# A nanobody against a Nocardioides oxidoreductase

The target is a nitroreductase family deazaflavin-dependent oxidoreductase from Nocardioides sp.

Target sequence: MGTDSVCYLTTTGRRSGRPHRIEIWFLERGDAVYLFSGGGERSDWVRNLQREPHVDLELPGRPSQRYSASVVKDADDGLRREMDVKYYATDPGEHITEWARDSTVVRLTPLA

Starting nanobody, numbered sequentially along the chain: EVQLVESGGGLVQAGGSLRLSCVASGITIKGFLMAWYRQPPGNERDWVATIPDSYTRYADSVKGRFTVSRDNAKNTLYLQMNSLEPEDTATYYCWDHDNGIWGQGTLVTVSS

Backbone model:
């Protein structure tokens, strides 16, 4: 699990208007990037992007790009299993970690 | 304000044991993905262990020697370190993935 395992998300602080940059796990599917929060709307970055959905995302080895963020209401078990496989390096079988099962999922799509 | 404060670091002889604590304040960590990282002197931060809930994953270099646990009632994450080796010398950090927050670190020095 090197630095290639994380991305850097910058949201706009919902009160300050200032950039709020965090280090976070991610999952790519095509052009979309998925981020998980077990804290859901208790996480500042989730609340920030719900107010200002245009965010910056720096994937490993790539320049920062602008994305549009939205909370995914019906993220399926397949997506959640892929996240577990990426970061736990195990076949989840029929089990998904409680974190992956219960997390709020945010989808980022690149802006043209 | 969400804070993570590590404690329990110190000087220990090879073969010894230490128990680190990470106390969270300003938020309840139940359901959050938590992790321990360490930074050896002059080196990059390395992943040590991840604990989302009941399923814990460890770096190969610490398997069988280190155990992560959490006490949600005390809002605290623990790292039990046994059979310590000089190569375990590092500043140990607690990470709250879901809020993107790092603790300040606690130094562990293992002498030969």
């Amino acid at each position: 699990m090197g630095t290639d395992s994380v991305c850097y998300l910058t949201t706009t602080g919902r009160r300050s208007g200032r950039p709020h940059r965090i280090e976070i796990w991610f999952l790519e599917r095509g052009d979309a990037v998925y981020l998980f929060s077990g804290g859901g709307e208790r996480s500042d970055w989730v609340r920030n992007l719900q107010r200002e959905p245009h965010v910056d995302l720096e994937l490993p080895g790539r320049p920062s790009q602008r994305y549009s963020a939205s909370v995914v209401k019906d993220a399926d078990d397949g997506l959640r299993r892929e996240m577990d496989v990426k970061y736990y390096a195990t076949d989840p079988g029929e089990h998904i970690t409680e974190w992956a099962r219960d997390s709020t999922v945010v989808r980022l799509t690149p802006l043209a | 304000e969400v804070q993570l404060v590590e404690s329990g670091g110190g000087l220990v002889q090879a073969g010894g044991s230490l128990r680190l604590s990470c106390v969270a304040s300003g938020i309840t960590i139940k359901g959050f993905l938590m992790a321990w990282y360490r930074q050896p002197p002059g080196n990059e931060r390395d992943w040590v262990a991840t604990i989302p809930d009941s399923y814990t994953r460890y770096a190969d270099s610490v398997k069988g020697r280190f155990t992560v646990s959490r006490d949600n009632a005390k809002n605290t994450l623990y790292l039990q370190m046994n059979s310590l080796e000089p190569e375990d010398t590092a500043t140990y950090y607690c990470w709250d993935h879901d809020n993107g927050i790092w603790g300040q670190g606690t130094l562990v020095t293992v002498s030969s």

All structures and binding changes described here are computational predictions, not experimental observations.

## The loops facing target Tyr88 and Trp99

The first variant carries R57W and D98T, and its predicted binding is greatly diminished. In the starting design, which serves as the parent, CDR2 Arg57 lies against target Tyr88 and hydrogen-bonds to its backbone. CDR3 Asp98 nestles against target Ser37 and Gly38, with hydrogen bonds to Gly38, Ser43, Trp45 and Trp99. Tryptophan and threonine probably cannot reproduce this polar network, but the variant has no reliable modelled pose, and either change could be responsible.

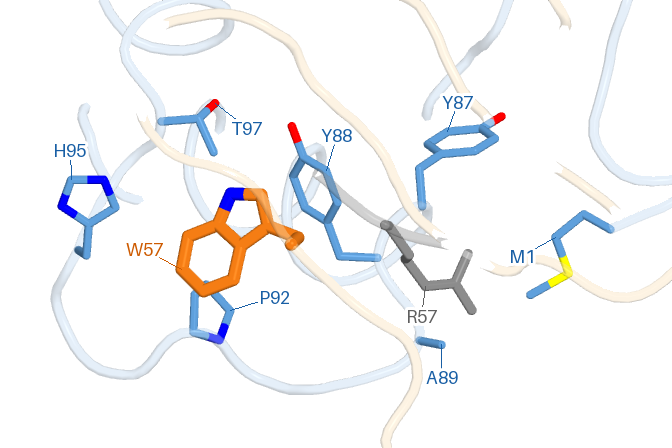
R57W near target Tyr87 and Tyr88, with the old side chain in gray, the new one in orange and target residues in blue. The close-ups each come from a single predicted structure, whose polar contacts are dashed; a bond that most other predictions lack is treated as absent in the text.

Under G31F and N99D, the interface is expected to become much weaker. CDR1 Gly31 only grazes target Gly38 and Trp99, while CDR3 Asn99 sits loosely beside target Ile22 and Arg42 through Asp44. Light contact need not mean spare room: a phenyl ring may not fit where glycine does. The new aspartate could also repel target Asp44.

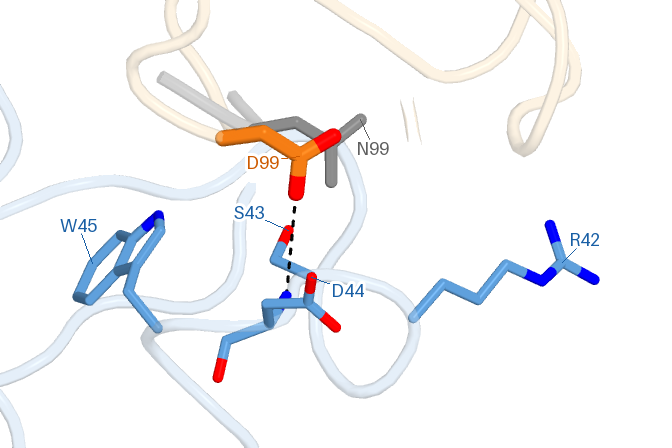
N99D beside target Arg42, Ser43, Asp44 and Trp45.

If you make P52F alone in this parent, predicted binding goes down sharply. CDR2 Pro52 rests against target Tyr88, and proline also restricts the backbone around it. Phenylalanine releases that restraint and adds bulk, which the loop, with its present neighbors, seems unable to accommodate. Where the ring would settle is uncertain.

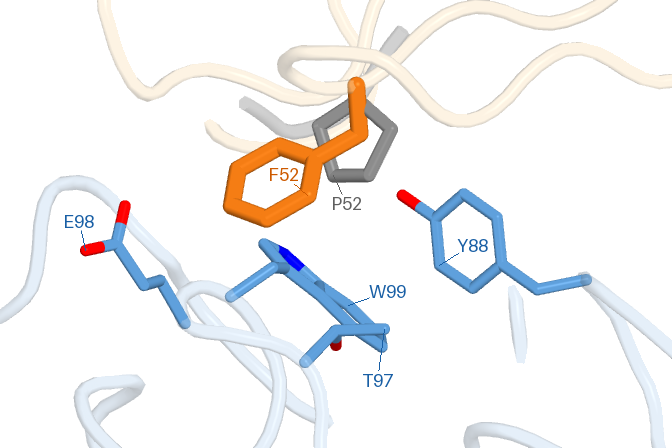
P52F among target Tyr88, Thr97, Glu98 and Trp99.

As for D53G, R57S and G100D together, modelled binding suffers. CDR2 Asp53 only brushes target Glu98, as CDR3 Gly100 does target Ile22 and Glu23. Binder Arg57 has the most to lose, since serine is probably too short to reach the backbone of target Tyr88. No dependable pose is available to confirm that reading.

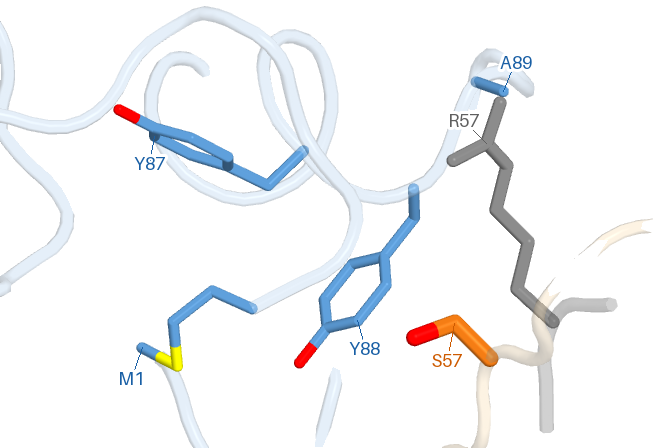
R57S with target Met1, Tyr87, Tyr88 and Ala89.

Within the binder, K30Y and H97L greatly decrease predicted affinity. CDR1 Lys30 holds target Arg42 through a backbone hydrogen bond, which another residue could in principle keep. CDR3 His97 looks harder to replace: it fits against target Ile24, Trp25 and Trp99 and hydrogen-bonds to the Trp25 backbone. Leucine supplies nonpolar surface, but has neither a flat ring nor a side-chain nitrogen for that bond.

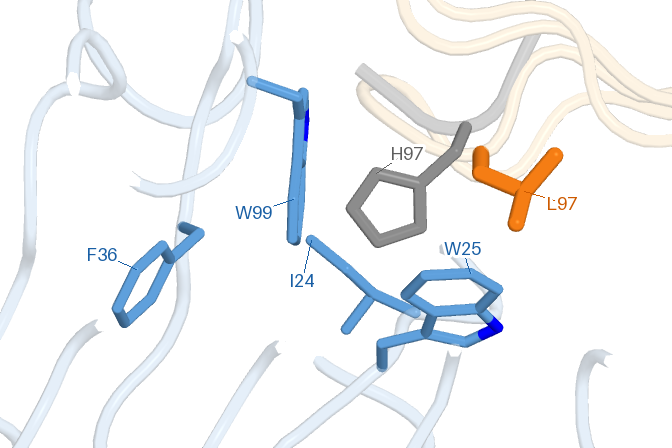
H97L among target Ile24, Trp25, Phe36 and Trp99.

The variant with G31L and P52L is predicted to bind much worse. One leucine adds bulk to CDR1 near target Gly38, and the other replaces the CDR2 proline that meets target Tyr88. Glycine and proline both have unusual backbone preferences, so altered loop shape is a plausible cause, although the complex cannot be modelled with confidence.

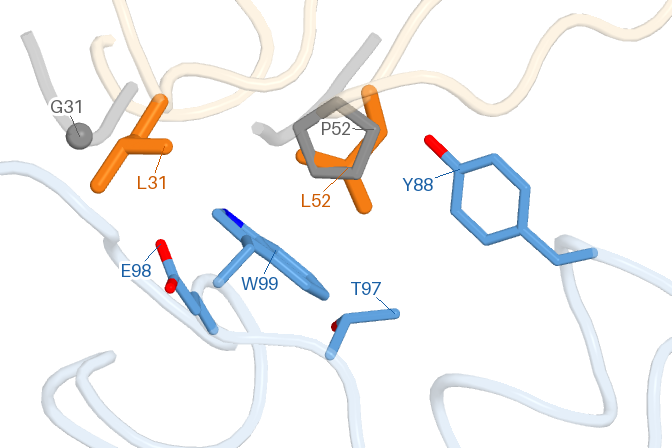
P52L and G31L, with target Tyr88, Thr97, Glu98 and Trp99.

## Around target His95 and Asp44

With K30R and Y55E, predicted binding is enhanced, and this variant becomes the parent. CDR1 Arg30 keeps the backbone hydrogen bond to target Arg42. In CDR2, Glu55 lies against target Thr97 as the tyrosine does, and adds a hydrogen bond to target His95. A carboxylate is a good partner for histidine, making this an attractive explanation, but neither change is tested alone.

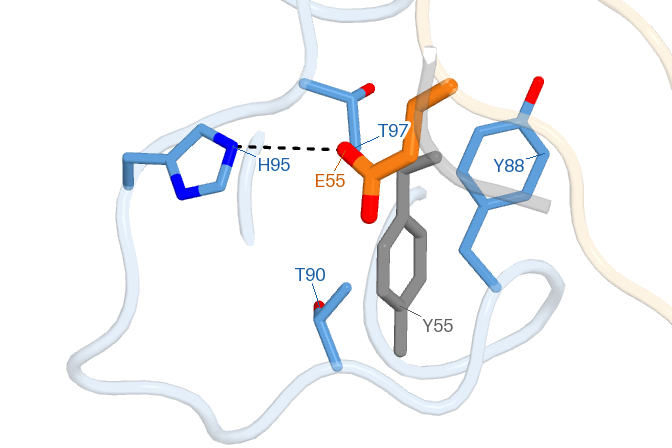
Y55E near target Tyr88, Thr90, His95 and Thr97.

Under N99S and G100I, the modelled interface becomes far weaker. In the new parent, CDR3 Asn99 hydrogen-bonds to the backbone of target Asp44, and binder Gly100 still skims target Ile22 and Glu23. Serine may fall short of that bond, while the branched isoleucine may strain a turn that suits glycine. The variant's own placement is uncertain.

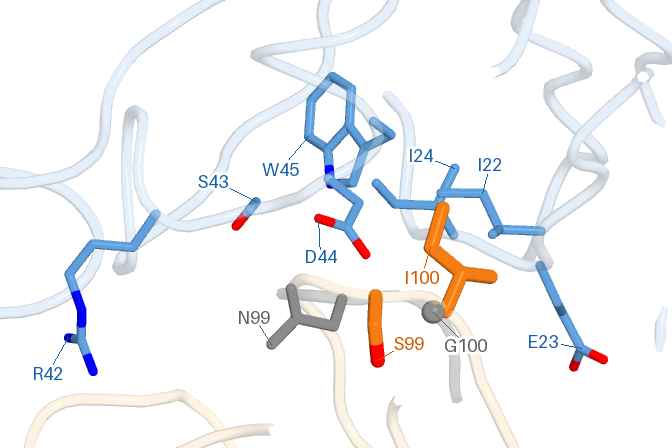
N99S and G100I laid onto the parent's pose, near target Ile22, Glu23 and Asp44.

If you make L33I, S54N and H97L, expected binding drops steeply. CDR1 Leu33 touches the aromatic target residues Trp25, Tyr88 and Trp99, and isoleucine would present a different shape to them. CDR2 Ser54 hydrogen-bonds to target Glu98, a bond that asparagine might misalign. H97L again removes the histidine that bonds to the target Trp25 backbone, and its recurrence in a large loss makes it a suspect without isolating it.

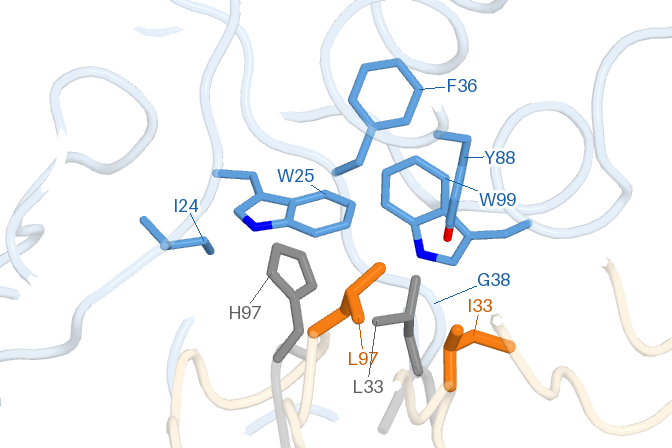
H97L and L33I among target Ile24, Trp25, Tyr88 and Trp99.

In the case of N99Q, predicted binding improves greatly, and the change is carried forward. Where binder Asn99 bonds only to the backbone of target Asp44, Gln99 keeps that bond, also bonds to the side chain and packs against the residue. The extra methylene apparently brings the same amide group within better reach. Over in CDR2, the backbone of Glu55 gains a hydrogen bond to target Tyr88, so some of the benefit may be indirect.

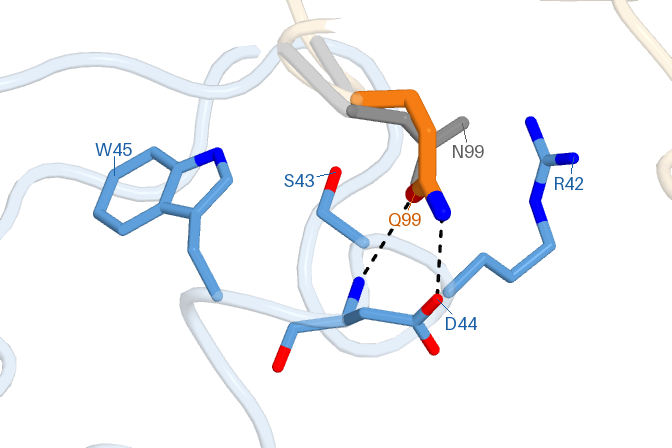
N99Q beside target Arg42, Ser43, Asp44 and Trp45.

## CDR1 and the surface around target Trp25

The F32Y change decreases the binder's computed affinity. Both rings lie against target Gly39 and Arg42, so the local contacts of this CDR1 residue do not explain the loss. Elsewhere, however, binder Asp98 loses a hydrogen bond to the backbone of target Gly39. The added hydroxyl may disturb this stretch of target, which CDR1 and CDR3 share.

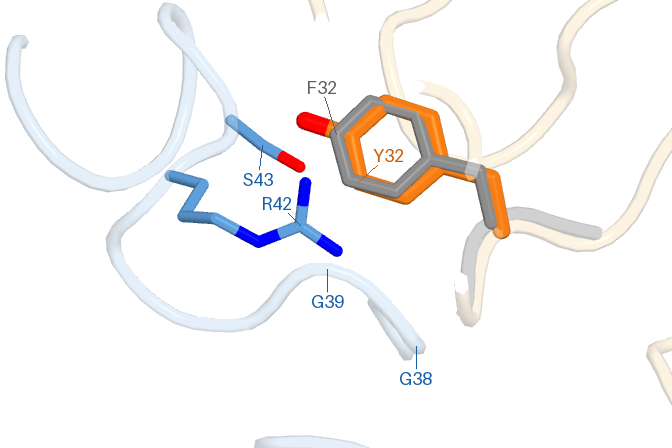
F32Y near target Gly38, Gly39, Arg42 and Ser43.

Take the variant with T50L, E55D and G100R: it is predicted to bind far worse. CDR2 Thr50 sits against target Tyr88, where leucine may be too large. Binder Glu55 now hydrogen-bonds with target Tyr88, His95 and the Glu98 backbone, and the shorter aspartate may not span these partners. Arginine also adds considerable bulk to CDR3. With no trustworthy pose, all these explanations stay open.

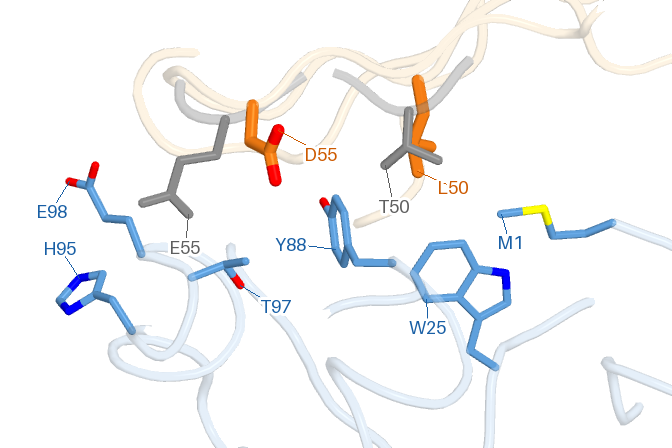
E55D and T50L with target Trp25, Tyr88, His95, Thr97 and Glu98.

With G31S, S54T and W95Y, modelled binding is greatly diminished. Binder Ser31 gains contact with target Gly38, but Thr54 loses the serine's hydrogen bond to target Glu98. In CDR3, Trp95 rests on target Trp25, whereas Tyr95 lies against target Glu23 and bonds to its backbone. Meanwhile, binder His97 loses its packing with target Ile24 and Trp99 and its bond to Trp25. The new contacts seem poor compensation for loosening this largely aromatic cluster.

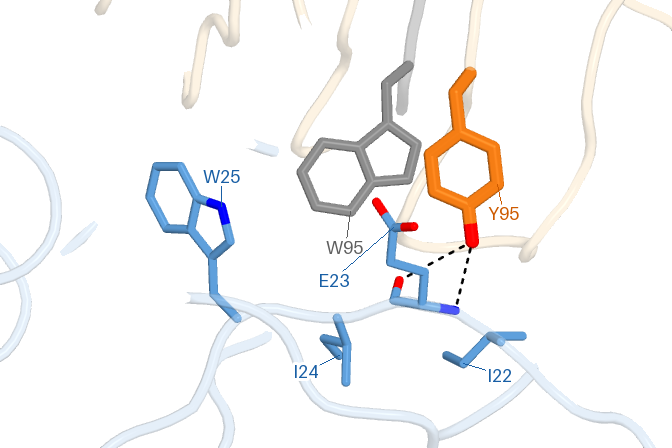
W95Y beside target Ile22, Glu23, Ile24 and Trp25.

Under L33R, T50N and G100L, the interface is predicted to weaken severely. Arginine puts a charge where binder Leu33 meets target Trp25, Tyr88 and Trp99, and burying a charge is usually costly. Asparagine makes the CDR2 contact with target Tyr88 more polar, while leucine replaces the flexible CDR3 glycine. No clear binding arrangement emerges to separate these effects.

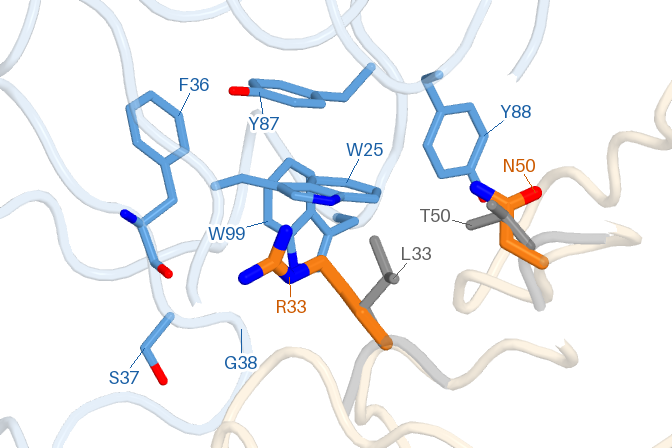
L33R and T50N laid onto the parent's pose, among target Trp25, Phe36, Tyr88 and Trp99.

If you make F32V, L33F and G100A, computed binding falls a long way. In CDR1, valine probably covers less of target Gly39 and Arg42 than Phe32 does, while Phe33 may crowd the target's aromatic rings. Keeping residues hydrophobic does not guarantee a fit. Even the small alanine, near target Ile22 and Glu23, cannot be cleared of blame.

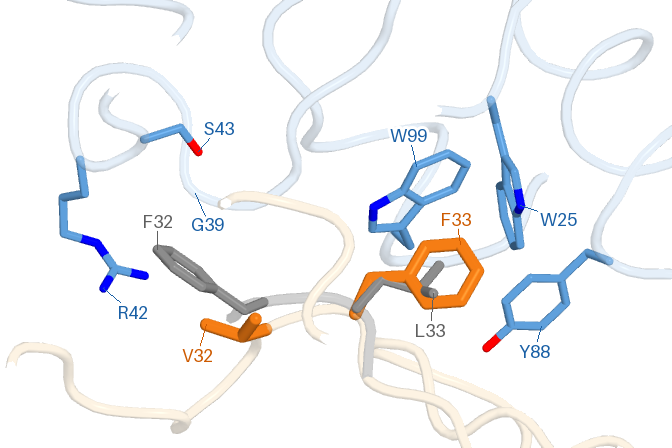
L33F and F32V laid onto the parent's pose, near target Trp25, Gly39, Arg42 and Trp99.

As for R30K, F32V and L33Y, predicted binding suffers badly. All three lie in CDR1. Lysine makes the backbone bond to target Arg42 in the starting design, so suspicion falls more on the other changes. They again shrink the side chain facing target Gly39 and enlarge the one facing target Trp25, this time with the CDR3 sequence untouched.

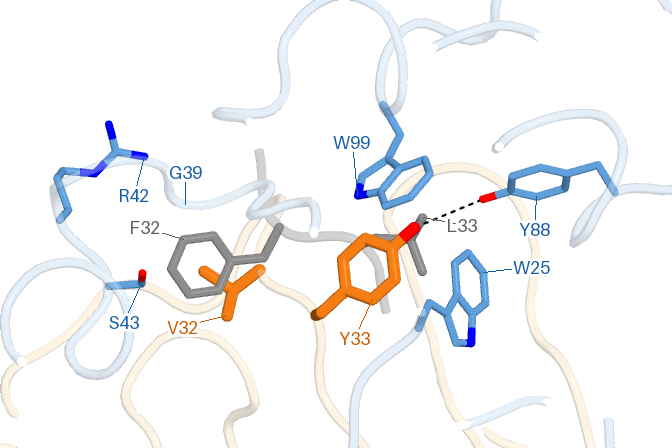
L33Y and F32V with target Trp25, Gly39, Arg42, Tyr88 and Trp99.

## CDR2 beside target Glu98

Within the binder, T28S and S54H leave predicted affinity about the same, and the parent is retained. CDR1 Ser28 keeps threonine's backbone hydrogen bond to target Arg42. CDR2 His54 preserves the hydrogen bond to target Glu98 and adds packing there, while binder Asp98 loses its bond to the target Gly39 backbone. The gain and loss may roughly cancel.

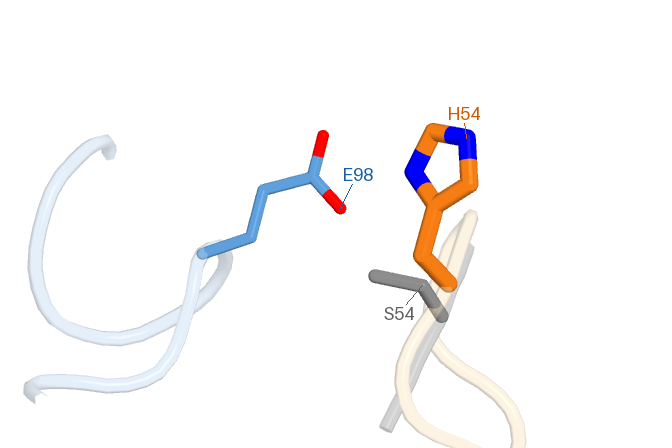
S54H beside target Glu98.

The variant combining F32Y and P52F is expected to bind much worse. Binder Tyr32 stays against target Gly39 and Arg42, while Phe52 trades proline's contact with target Tyr88 for Gly38, Glu98 and Trp99. The apparent costs lie elsewhere. Binder Thr28 and Arg30 lose their backbone bonds to target Arg42, and binder Glu55 loses its bond to target Tyr88 and presses against the like-charged Glu98.

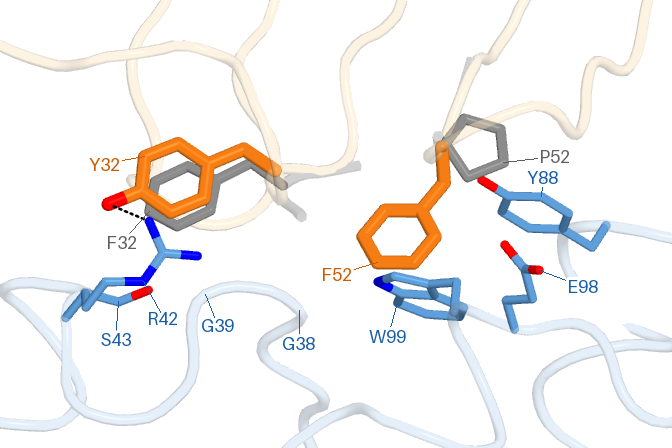
P52F and F32Y among target Gly38, Gly39, Arg42, Tyr88, Glu98 and Trp99.

With P52F, S54H and Q99N, predicted binding is enhanced, and this variant becomes the parent. Binder Phe52 again leaves target Tyr88 for Gly38, Glu98 and Trp99, and now reaches Asp102 too. Binder His54 only brushes target Glu98, and Asn99 exchanges glutamine's contacts with target Asp44 for a hydrogen bond to Ser43. In the framework, Tyr37 gains a hydrogen bond to target Trp25, and Trp47 meets target Tyr88.

These gains apparently outweigh the lost backbone bonds of binder Thr28 and Glu55, and the approach of Glu55 to target Glu98. Binder Arg30 keeps its hold on target Arg42 this time. Since P52F fares badly in other settings and glutamine earlier outperforms asparagine, the benefit probably belongs to the combination, perhaps through a shift in how the nanobody sits.

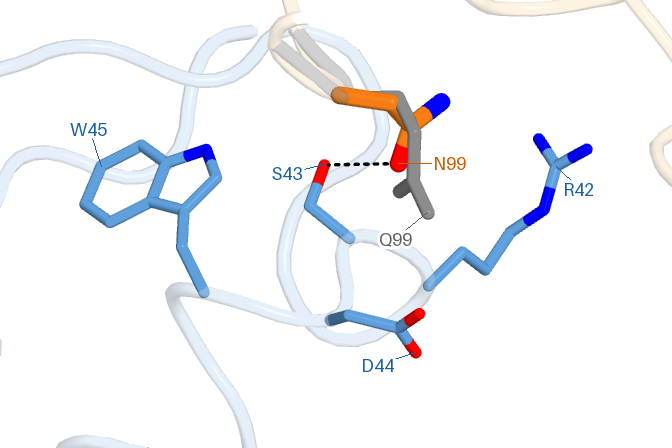
Q99N beside target Arg42, Ser43, Asp44 and Trp45.

## What this target wants from a binder

That last variant is the best overall. It differs from the start by K30R, P52F, S54H and Y55E, has a confidently modelled interface and is predicted to bind far better.

Final sequence: EVQLVESGGGLVQAGGSLRLSCVASGITIRGFLMAWYRQPPGNERDWVATIFDHETRYADSVKGRFTVSRDNAKNTLYLQMNSLEPEDTATYYCWDHDNGIWGQGTLVTVSS

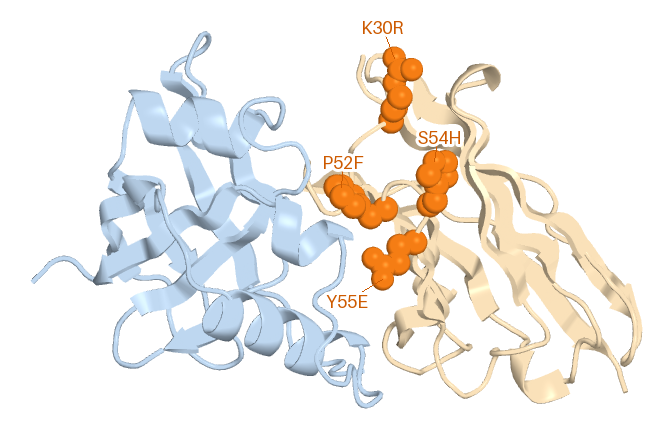
The whole final complex, with the target in pale blue, the binder in pale orange and the side chains that differ from the start as orange spheres.

The predictions favor a close-fitting core around target Trp25 and Trp99, built from binder Leu33, Trp95 and His97, with the histidine providing both a ring and a hydrogen bond. Beside it, they favor Asp98 for its polar network, Phe32 against target Gly39 and Arg42, and a backbone bond from position 30 to that same arginine.

In CDR2, the preferred designs keep Thr50 and Arg57 against target Tyr88 and place Glu55, introduced together with Arg30, within reach of target His95. Binder positions 52 and 99 depend on context. Glutamine is the favored amide at 99 alongside Pro52, while Phe52 succeeds only in the design that also has His54 and Asn99.

The predictions argue against tyrosine at binder position 32, and against assuming that a change carries over between parents. They also discourage reshaping Leu33, putting leucine at 97 or replacing Gly31 and Gly100, although these warnings rest on combined changes. Above all, they favor judging each new contact by what happens to the rest of the interface.